# Fitting a nanobody to a helical DUF1311 surface

A surface that mixes small hydrophobic patches with charged groups poses a double problem: a binder must cover the patches closely without stranding the charges. The largely helical site on this DUF1311 domain-containing protein from Salipiger sp. IMCC34102 is such a surface. Every structure and binding outcome here comes from computation, and none from measurement.

Target sequence: MVTSAAAQEVACSDPQTQTDMNICAAEAAARADDLLNAEWRVTQSFAKARGLGEVLLEAQRAWLGFRDAQCAAEAARYDGGSLQPLVHANCIERLTLRRTDDLRQFREP

Starting nanobody: QVQLQESGGGLVQAGGSLRLSCAVSGIIFSTQAFYWYRQAPGKQRELVAIILSQGIAAYADSAKGRFTISRDNTKNTVYLQMDNLKPEDTAVYYCNARYDGDSYWGQGTQVTVSS

Predicted complex (target, then binder):
């Protein structure tokens, strides 16, 4: 629970403008990145303890390159439009949440 | 530990420009999203801009067309370029990161725009 001074937040349950939709998609993508980074720290530690650190790091770097290229391609379908940043951020969120789940599964027996 | 330190604020005449910097340490910068917020006296802190790890940016209406958020992964620094400044842009500007479920803030840098 955070108490001090509240920041003014865009209402993301029902965004009303394209600006608000783009902000909310960026925040969701940022949250997905935060979840990935937290999972990466745990899974990387797991892999290092088992001599798999370099192999997993190589996979993570390849995955980052894939994510960025795929989402740029999806966004390019909307080049010059107000939907481009939204599509881009939605793609980032989607692929990042999937990778987070894959990393968690790497640690499962 | 995560630390954010803003700089580049100051006094500027309306129509002028400033570039704010946020130096970041204690986290892996290249995989992190960053935010700029601002707080005018007597008002709530409000979002100005977001930049994602890969460089995608989003802006509040008050910043659109005048402000540009950017990042330099080699310097672990986030920037806010502010052009065509107006007296209503007067505020303390804060850099923010969200890491491992927590929110981290810098100390803020004062921007004062005189008419």
């Amino acid at each position: 629970m955070v108490t001090s001074a509240a920041a003014q937040e865009v209402a993301c349950s029902d965004p009303q403008t394209q600006t608000d939709m783009n902000i909310c998609a960026a925040e969701a993508a940022a949250r997905a990145d935060d979840l990935l980074n937290a999972e990466w720290r745990v899974t990387q530690s797991f892999a290092k303890a088992r001599g798999l650190g370099e192999v997993l790091l190589e996979a993570q770097r390849a995955w980052l390159g894939f994510r960025d290229a795929q989402c740029a391609a999806e966004a390019a379908r909307y080049d010059g439009g107000s939907l481009q940043p939204l599509v881009h951020a939605n793609c980032i969120e989607r692929l990042t949440l999937r990778r987070t789940d894959d990393l968690r599964q790497f640690r499962e027996p | 530990q995560v630390q954010l330190q803003e700089s580049g604020g100051g006094l500027v005449q309306a129509g002028g420009s400033l570039r704010l910097s946020c130096a970041v340490s204690g986290i892996i910068f290249s995989t992190q999203a960053f935010y700029w917020y601002r707080q005018a006296p007597g008002k709530q802190r409000e979002l100005v801009a977001i930049i994602l790890s890969q460089g995608i940016a989003a802006y509040a209406d008050s910043a659109k067309g005048r402000f540009t958020i950017s990042r330099d992964n080699t310097k672990n620094t986030v920037y806010l370029q502010m052009d065509n400044l107006k007296p209503e842009d007067t505020a303390v500007y804060y850099c923010n990161a969200r890491y491992d479920g927590d929110s981290y803030w810098g100390q803020g840098t004062q921007v004062t725009v005189s008419s």

Numbering runs sequentially along each chain, with no antibody scheme. Three-letter names denote target residues unless marked as the binder's. Each candidate mutates the current lead, initially the starting nanobody.

## 1. Binder positions 53 and 100

Serine 53 in CDR2 hydrogen-bonds to Asp33. Aspartate 100 in CDR3 makes a salt bridge with Arg41 and a backbone hydrogen bond with Asp34. In which direction do serine 53 to lysine and aspartate 100 to histidine push binding?

Prediction: Downward, so the lead stands. Lysine pairs with Asp33 but approaches the like-charged Arg67, histidine finds no steady partner, and the binder's Thr31 loses its bonds to Asn37. Either mutation could be responsible.

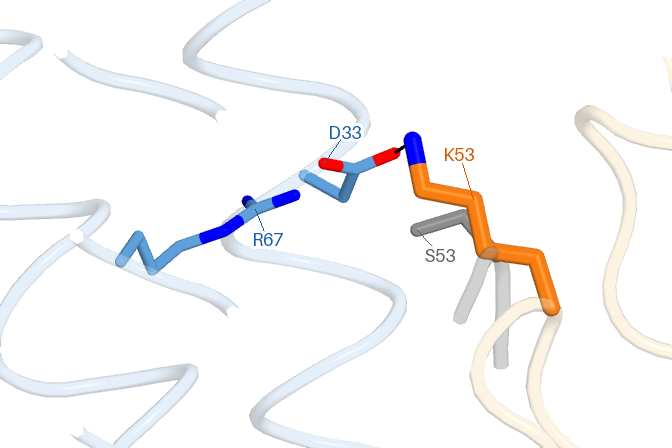
Serine 53 to lysine near Asp33 and Arg67, with the old side chain gray, the new one orange and target residues blue. Dashes in these pictures mark polar contacts in a single prediction; a bond that most other predictions lack is treated as absent in the text.

## 2. Binder positions 54 and 99

Glutamine 54 in CDR2 rests against Ile92, while tyrosine 99 in CDR3 lies against Arg41 and hydrogen-bonds to it. Is glutamine 54 to serine with tyrosine 99 to glutamate affinity-enhancing, affinity-reducing or neutral?

Prediction: Affinity-enhancing, and both mutations carry forward. Glutamate forms a salt bridge with Arg41, serine only grazes its neighbors, and the binder's Gln32 gains a hydrogen bond to Asn37. The charge pair is a plausible cause, though neither mutation is tested alone.

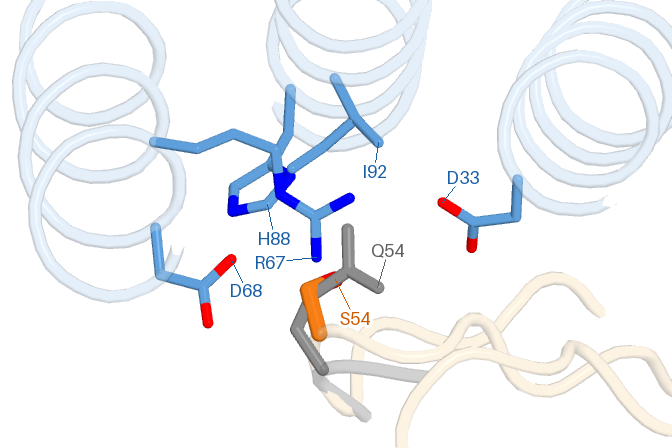
Glutamine 54 to serine amid Asp33, Arg67, Asp68, His88 and Ile92.

## 3. Binder positions 32 and 101

Glutamine 32 in CDR1 hydrogen-bonds to Asn37, and glycine 101 in CDR3 skims Asp34. Do glutamine 32 to threonine and glycine 101 to tyrosine make a stronger or weaker binder than the current lead?

Prediction: Much weaker. No reliable bound arrangement emerges, so there are no contacts to interpret. A ring replacing flexible glycine might distort the loop, but threonine may also contribute.

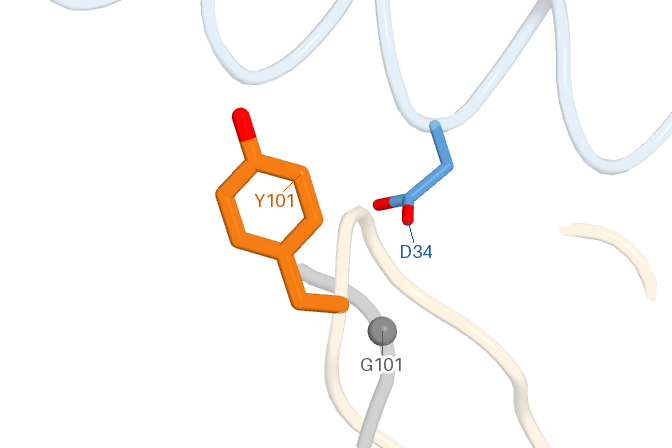
Glycine 101 to tyrosine near Asp34, overlaid on the lead's pose.

## 4. Binder positions 54 and 58

In CDR2, serine 54 lightly brushes Arg67, Asp68, His88 and Ile92, and alanine 58 touches Ile23. Would serine 54 to asparagine with alanine 58 to valine hurt the binder's grip?

Prediction: No, it should hold about steady, and the lead stays. Valine reaches Asn22, Ile23 and Ala26, asparagine remains loosely engaged, and the binder's Gln32 loses its bond to Asn37. A gain and a loss may be cancelling.

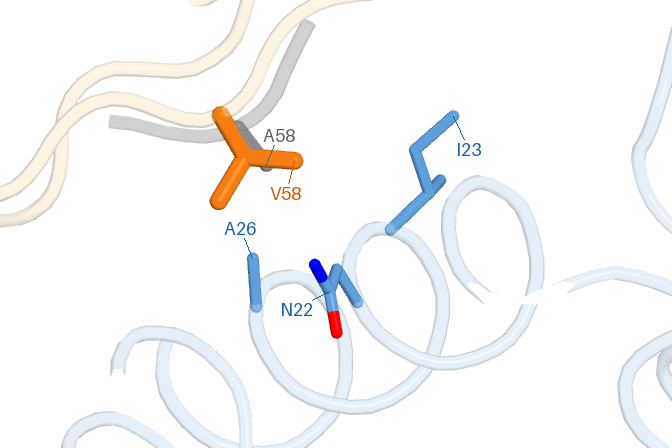
Alanine 58 to valine beside Asn22, Ile23 and Ala26.

## 5. Binder position 58

Alanine 58 offers only a methyl group to Ile23. With alanine 58 to valine alone, does the candidate bind more or less avidly than the current lead?

Prediction: More avidly, and valine is kept. Its branches again span Asn22, Ile23 and Ala26, probably filling space that alanine leaves empty. By comparison, asparagine 54 appears to offset this benefit in the previous candidate.

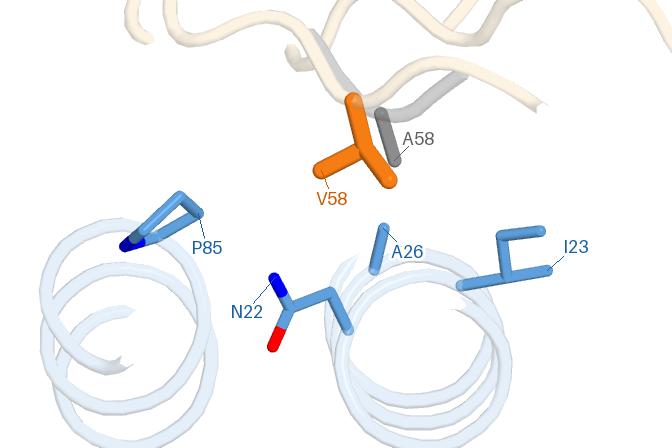
Alanine 58 to valine with Asn22, Ile23, Ala26 and Pro85.

## 6. Binder position 100

Aspartate 100 pairs with Arg41 and bonds through its backbone to Asp34, whose negative charge lies close to its own. Claim: aspartate 100 to glutamate makes a better binder. Agree or disagree?

Prediction: Disagree; it is about equal, and aspartate stays. Glutamate keeps both bonds and avoids the close approach of like charges, which suggests that this repulsion costs little.

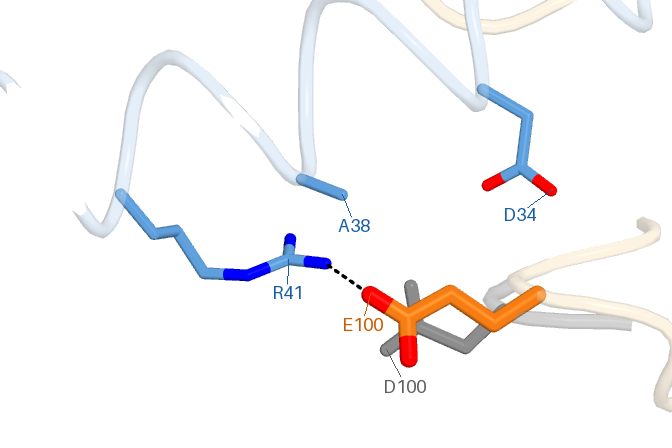
Aspartate 100 to glutamate near Asp34, Ala38 and Arg41.

## 7. Binder positions 53 and 58

Serine 53 now hydrogen-bonds to both Asp33 and Arg67, and valine 58 covers Asn22, Ile23 and Ala26. Which way do serine 53 to aspartate and valine 58 to proline move binding?

Prediction: Sharply downward, with no dependable model of the complex. Aspartate could repel Asp33, and proline, lacking a backbone NH, could disturb the binder's strand. Their effects cannot be separated.

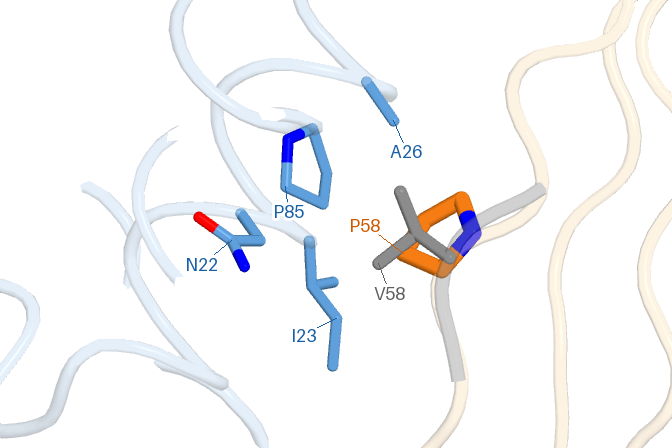
Valine 58 to proline near Asn22, Ile23, Ala26 and Pro85.

## 8. Binder positions 31 and 101

Threonine 31 in CDR1 touches Leu64 and hydrogen-bonds to Asn37 through both side chain and backbone. Glycine 101 skims Asp34. Does threonine 31 to isoleucine with glycine 101 to glutamine enhance affinity, reduce it or leave it unchanged?

Prediction: It reduces affinity. Isoleucine leans on Asn37 without either hydrogen bond, and glutamine hardly engages Asp34. The missing bonds are a likely cause, though losing glycine may matter too.

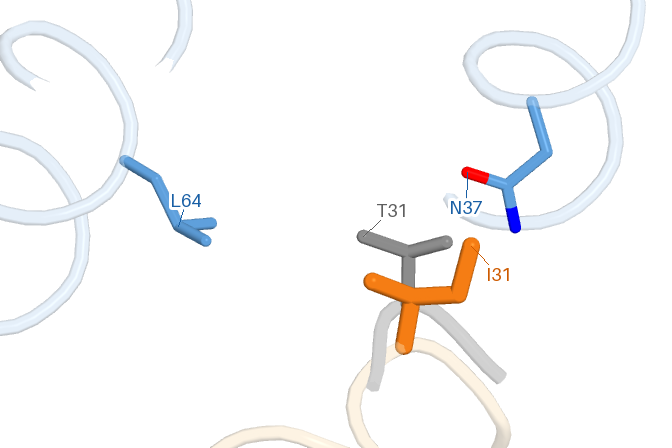
Threonine 31 to isoleucine beside Asn37 and Leu64.

## 9. Binder position 56

Isoleucine 56 in CDR2 sits against His88. Does isoleucine 56 to leucine give a stronger or weaker binder?

Prediction: Stronger, making this the current lead. Leucine contacts Pro85, His88 and Ala89, and the binder's Ser54 gains a hydrogen bond to His88. The two side chains are isomers, so shape is the likely explanation: branching farther from the backbone seems to suit this patch.

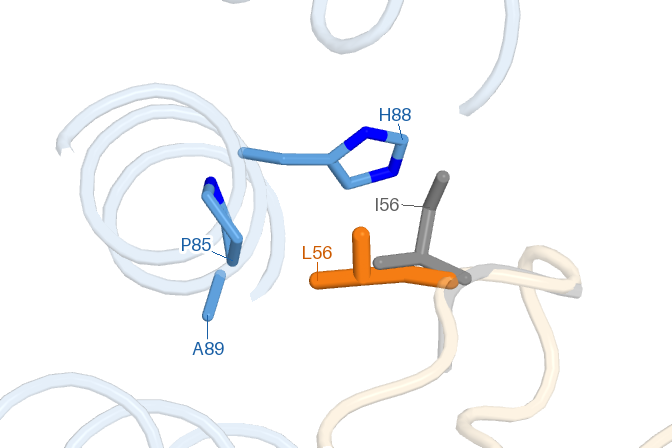
Isoleucine 56 to leucine with Pro85, His88 and Ala89.

## 10. Binder position 52

Leucine 52 in CDR2 lies across Ala26, Ala29 and Ala89. Would leucine 52 to valine loosen the grip?

Prediction: No, binding should stay about level, and leucine remains. Valine reaches only Ala26, and the binder's framework loses contacts with Ala7 and Gln8. The contacts do not explain why these losses cost so little.

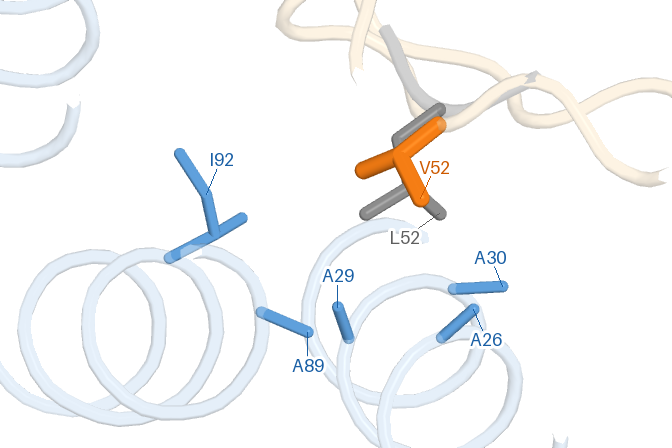
Leucine 52 to valine among Ala26, Ala29, Ala30, Ala89 and Ile92.

## 11. Binder position 98

Arginine 98 in CDR3 forms a salt bridge with Glu27. After arginine 98 to glutamate, does the candidate bind more or less avidly?

Prediction: Far less avidly, and no convincing pose is found. This single mutation reverses the charge facing Glu27, presumably turning attraction into repulsion.

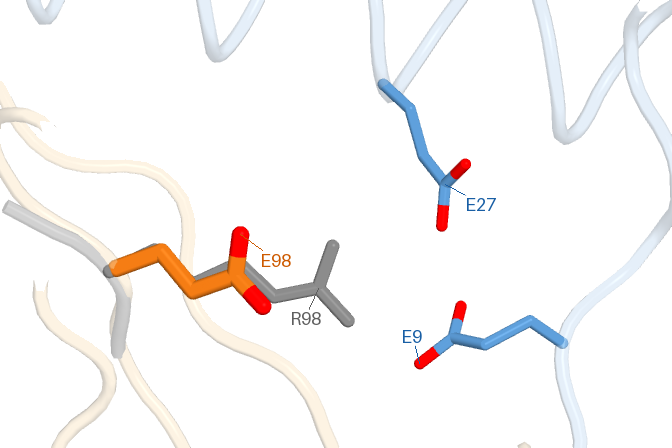
Arginine 98 to glutamate near Glu9 and Glu27, overlaid on the lead's pose.

## 12. Binder positions 58 and 98

Valine 58 meets Asn22, Ile23 and Ala26, while arginine 98 pairs with Glu27. Claim: valine 58 to isoleucine with arginine 98 to asparagine improves on the current lead. Agree or disagree?

Prediction: Disagree; it binds worse. Isoleucine misses Ala26 despite its extra carbon, and asparagine gives up the salt bridge for a glancing contact with Asp34. The lost charge pair probably matters, though isoleucine may share the cost.

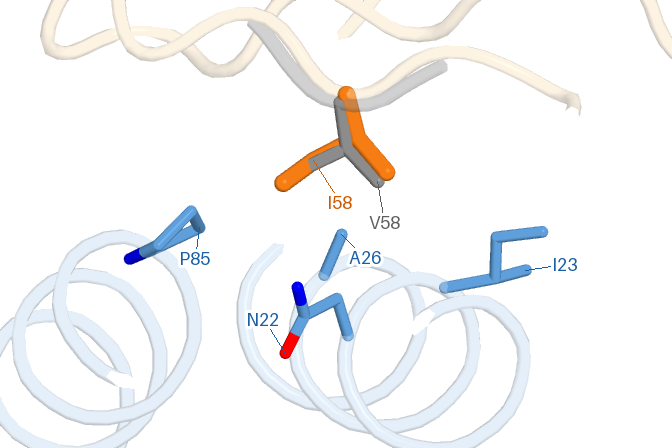
Valine 58 to isoleucine near Asn22, Ile23, Ala26 and Pro85.

## 13. Binder positions 35 and 53

Tyrosine 35 in CDR1 just brushes Glu27 and Ala30, and serine 53 links Asp33 and Arg67. Where do tyrosine 35 to proline and serine 53 to arginine take binding?

Prediction: Steeply downward. Proline makes no lasting contact and may disrupt its strand. Arginine reaches Asp33, Asn37 and Leu64 but brings positive charge close to Arg67, and the binder's Thr31 loses a bond to Asn37. Both mutations are plausible causes.

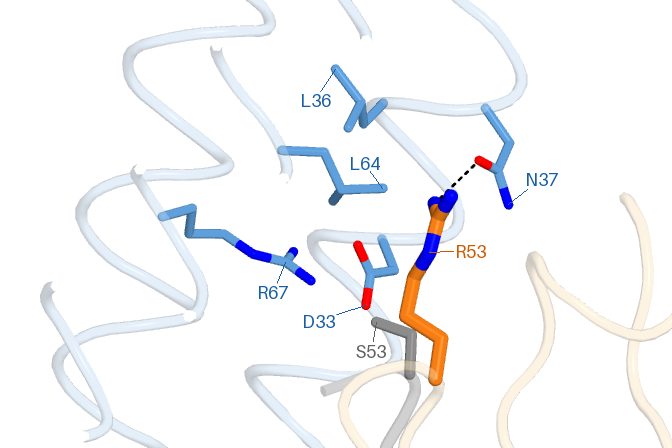
Serine 53 to arginine among Asp33, Leu36, Asn37, Leu64 and Arg67.

## 14. Binder positions 32 and 35

In CDR1, glutamine 32 now makes only light contact with Asn37, as tyrosine 35 does with Glu27 and Ala30. Is glutamine 32 to serine with tyrosine 35 to phenylalanine affinity-enhancing, affinity-reducing or neutral?

Prediction: Affinity-enhancing, and both carry forward. Serine hydrogen-bonds to Asn37, phenylalanine settles against Glu27 and Ala30, and the binder's Gly101 regains a backbone bond to Asp34. Framework contacts with Ala7 and Gln8 are lost. Trimming these side chains may allow a closer fit, but neither earns sole credit.

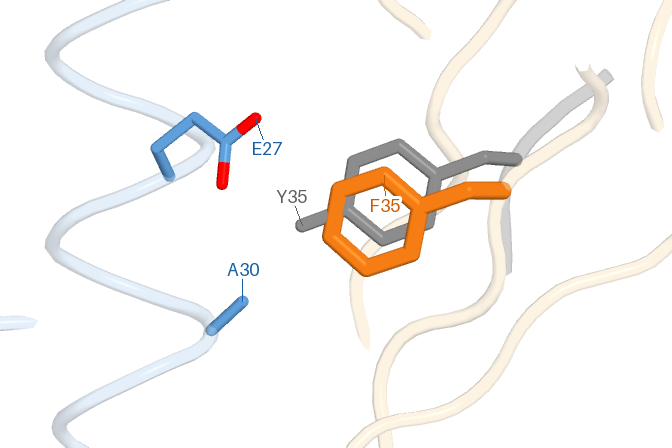
Tyrosine 35 to phenylalanine beside Glu27 and Ala30.

## 15. Binder positions 53 and 98

Serine 53 bonds to Asp33 and Arg67, and arginine 98 pairs with Glu27. Do serine 53 to phenylalanine and arginine 98 to leucine strengthen or weaken binding?

Prediction: They weaken it greatly. Phenylalanine presses on Asp33, Leu64 and Arg67, and leucine on Arg31 and Asp34. Nonpolar bulk against these mostly charged neighbors apparently cannot replace the hydrogen bonds and salt bridge.

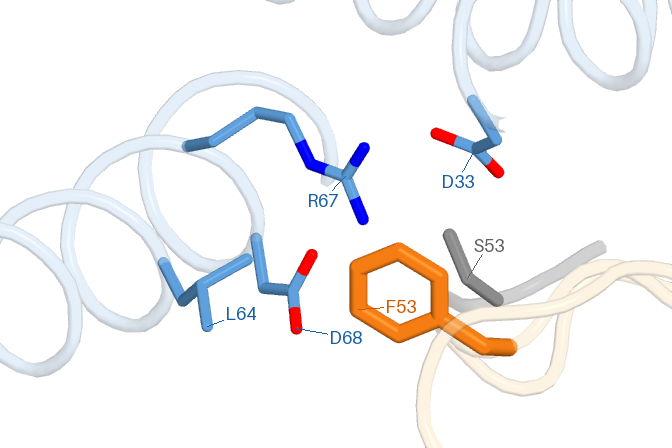
Serine 53 to phenylalanine with Asp33, Leu64, Arg67 and Asp68.

## 16. Binder positions 52 and 56

Leucine 52 touches Ala26, Ala29 and Ala89, and leucine 56 touches Pro85, His88 and Ala89. Would leucine 52 to methionine with leucine 56 to glutamine hurt the grip?

Prediction: No, it should hold roughly steady, and the lead is unchanged. Methionine contacts Ala26, His88, Ala89 and Ile92, while glutamine keeps His88 and hydrogen-bonds to Gln84. The new contacts may simply balance those given up.

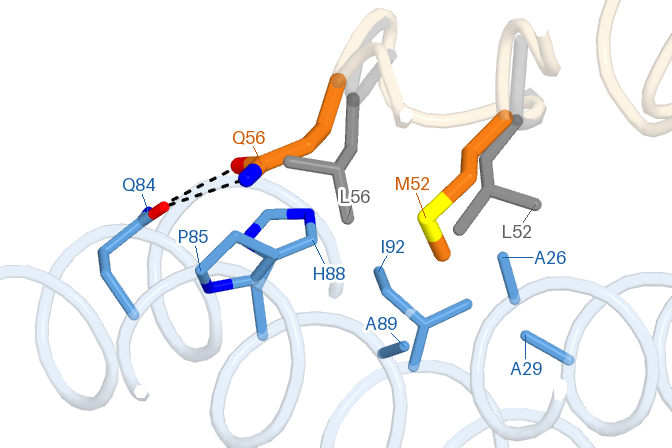
Leucine 52 to methionine and leucine 56 to glutamine with Ala26, Ala29, Gln84, Pro85, His88, Ala89 and Ile92.

## What does this target want from a binder?

Candidate 14 is the best overall, with a confidently modelled interface and far better predicted binding than the start. It carries the binder residues Ser32, Phe35, Ser54, Leu56, Val58 and Glu99.

Final nanobody: QVQLQESGGGLVQAGGSLRLSCAVSGIIFSTSAFFWYRQAPGKQRELVAIILSSGLAVYADSAKGRFTISRDNTKNTVYLQMDNLKPEDTAVYYCNAREDGDSYWGQGTQVTVSS

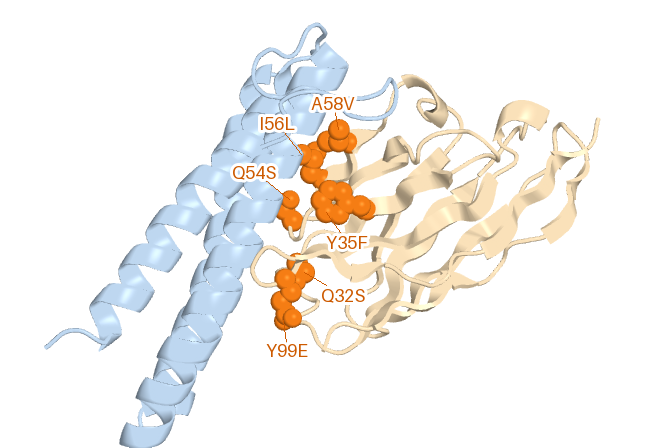
The final complex, with the target pale blue, the binder pale orange and the mutated side chains as orange spheres.

The predictions favor well-fitted hydrophobic side chains on the nonpolar patches. Valine at binder position 58 against Ile23 and Ala26, and leucine at 56 against Pro85, His88 and Ala89, each help on their own. Phenylalanine 35 covers Ala30, while position 52 tolerates several nonpolar shapes. The binder's framework also holds Ile23 through Leu47, and Thr19 through Asp61 and Lys64.

At the polar positions, they favor small hydroxyl groups: threonine 31 and serine 32 for Asn37, serine 53 for Asp33 and Arg67, and serine 54 for His88. In CDR3 they favor matched charges, with arginine 98 facing Glu27, and glutamate 99 and either acid at 100 facing Arg41.

They argue most directly against reversing the charge at 98. Candidates with charge or bulk at 53, proline at 35 or 58, isoleucine at 31, or a replacement for glycine 101 also fare worse in the models, although each of these comes paired with a second mutation.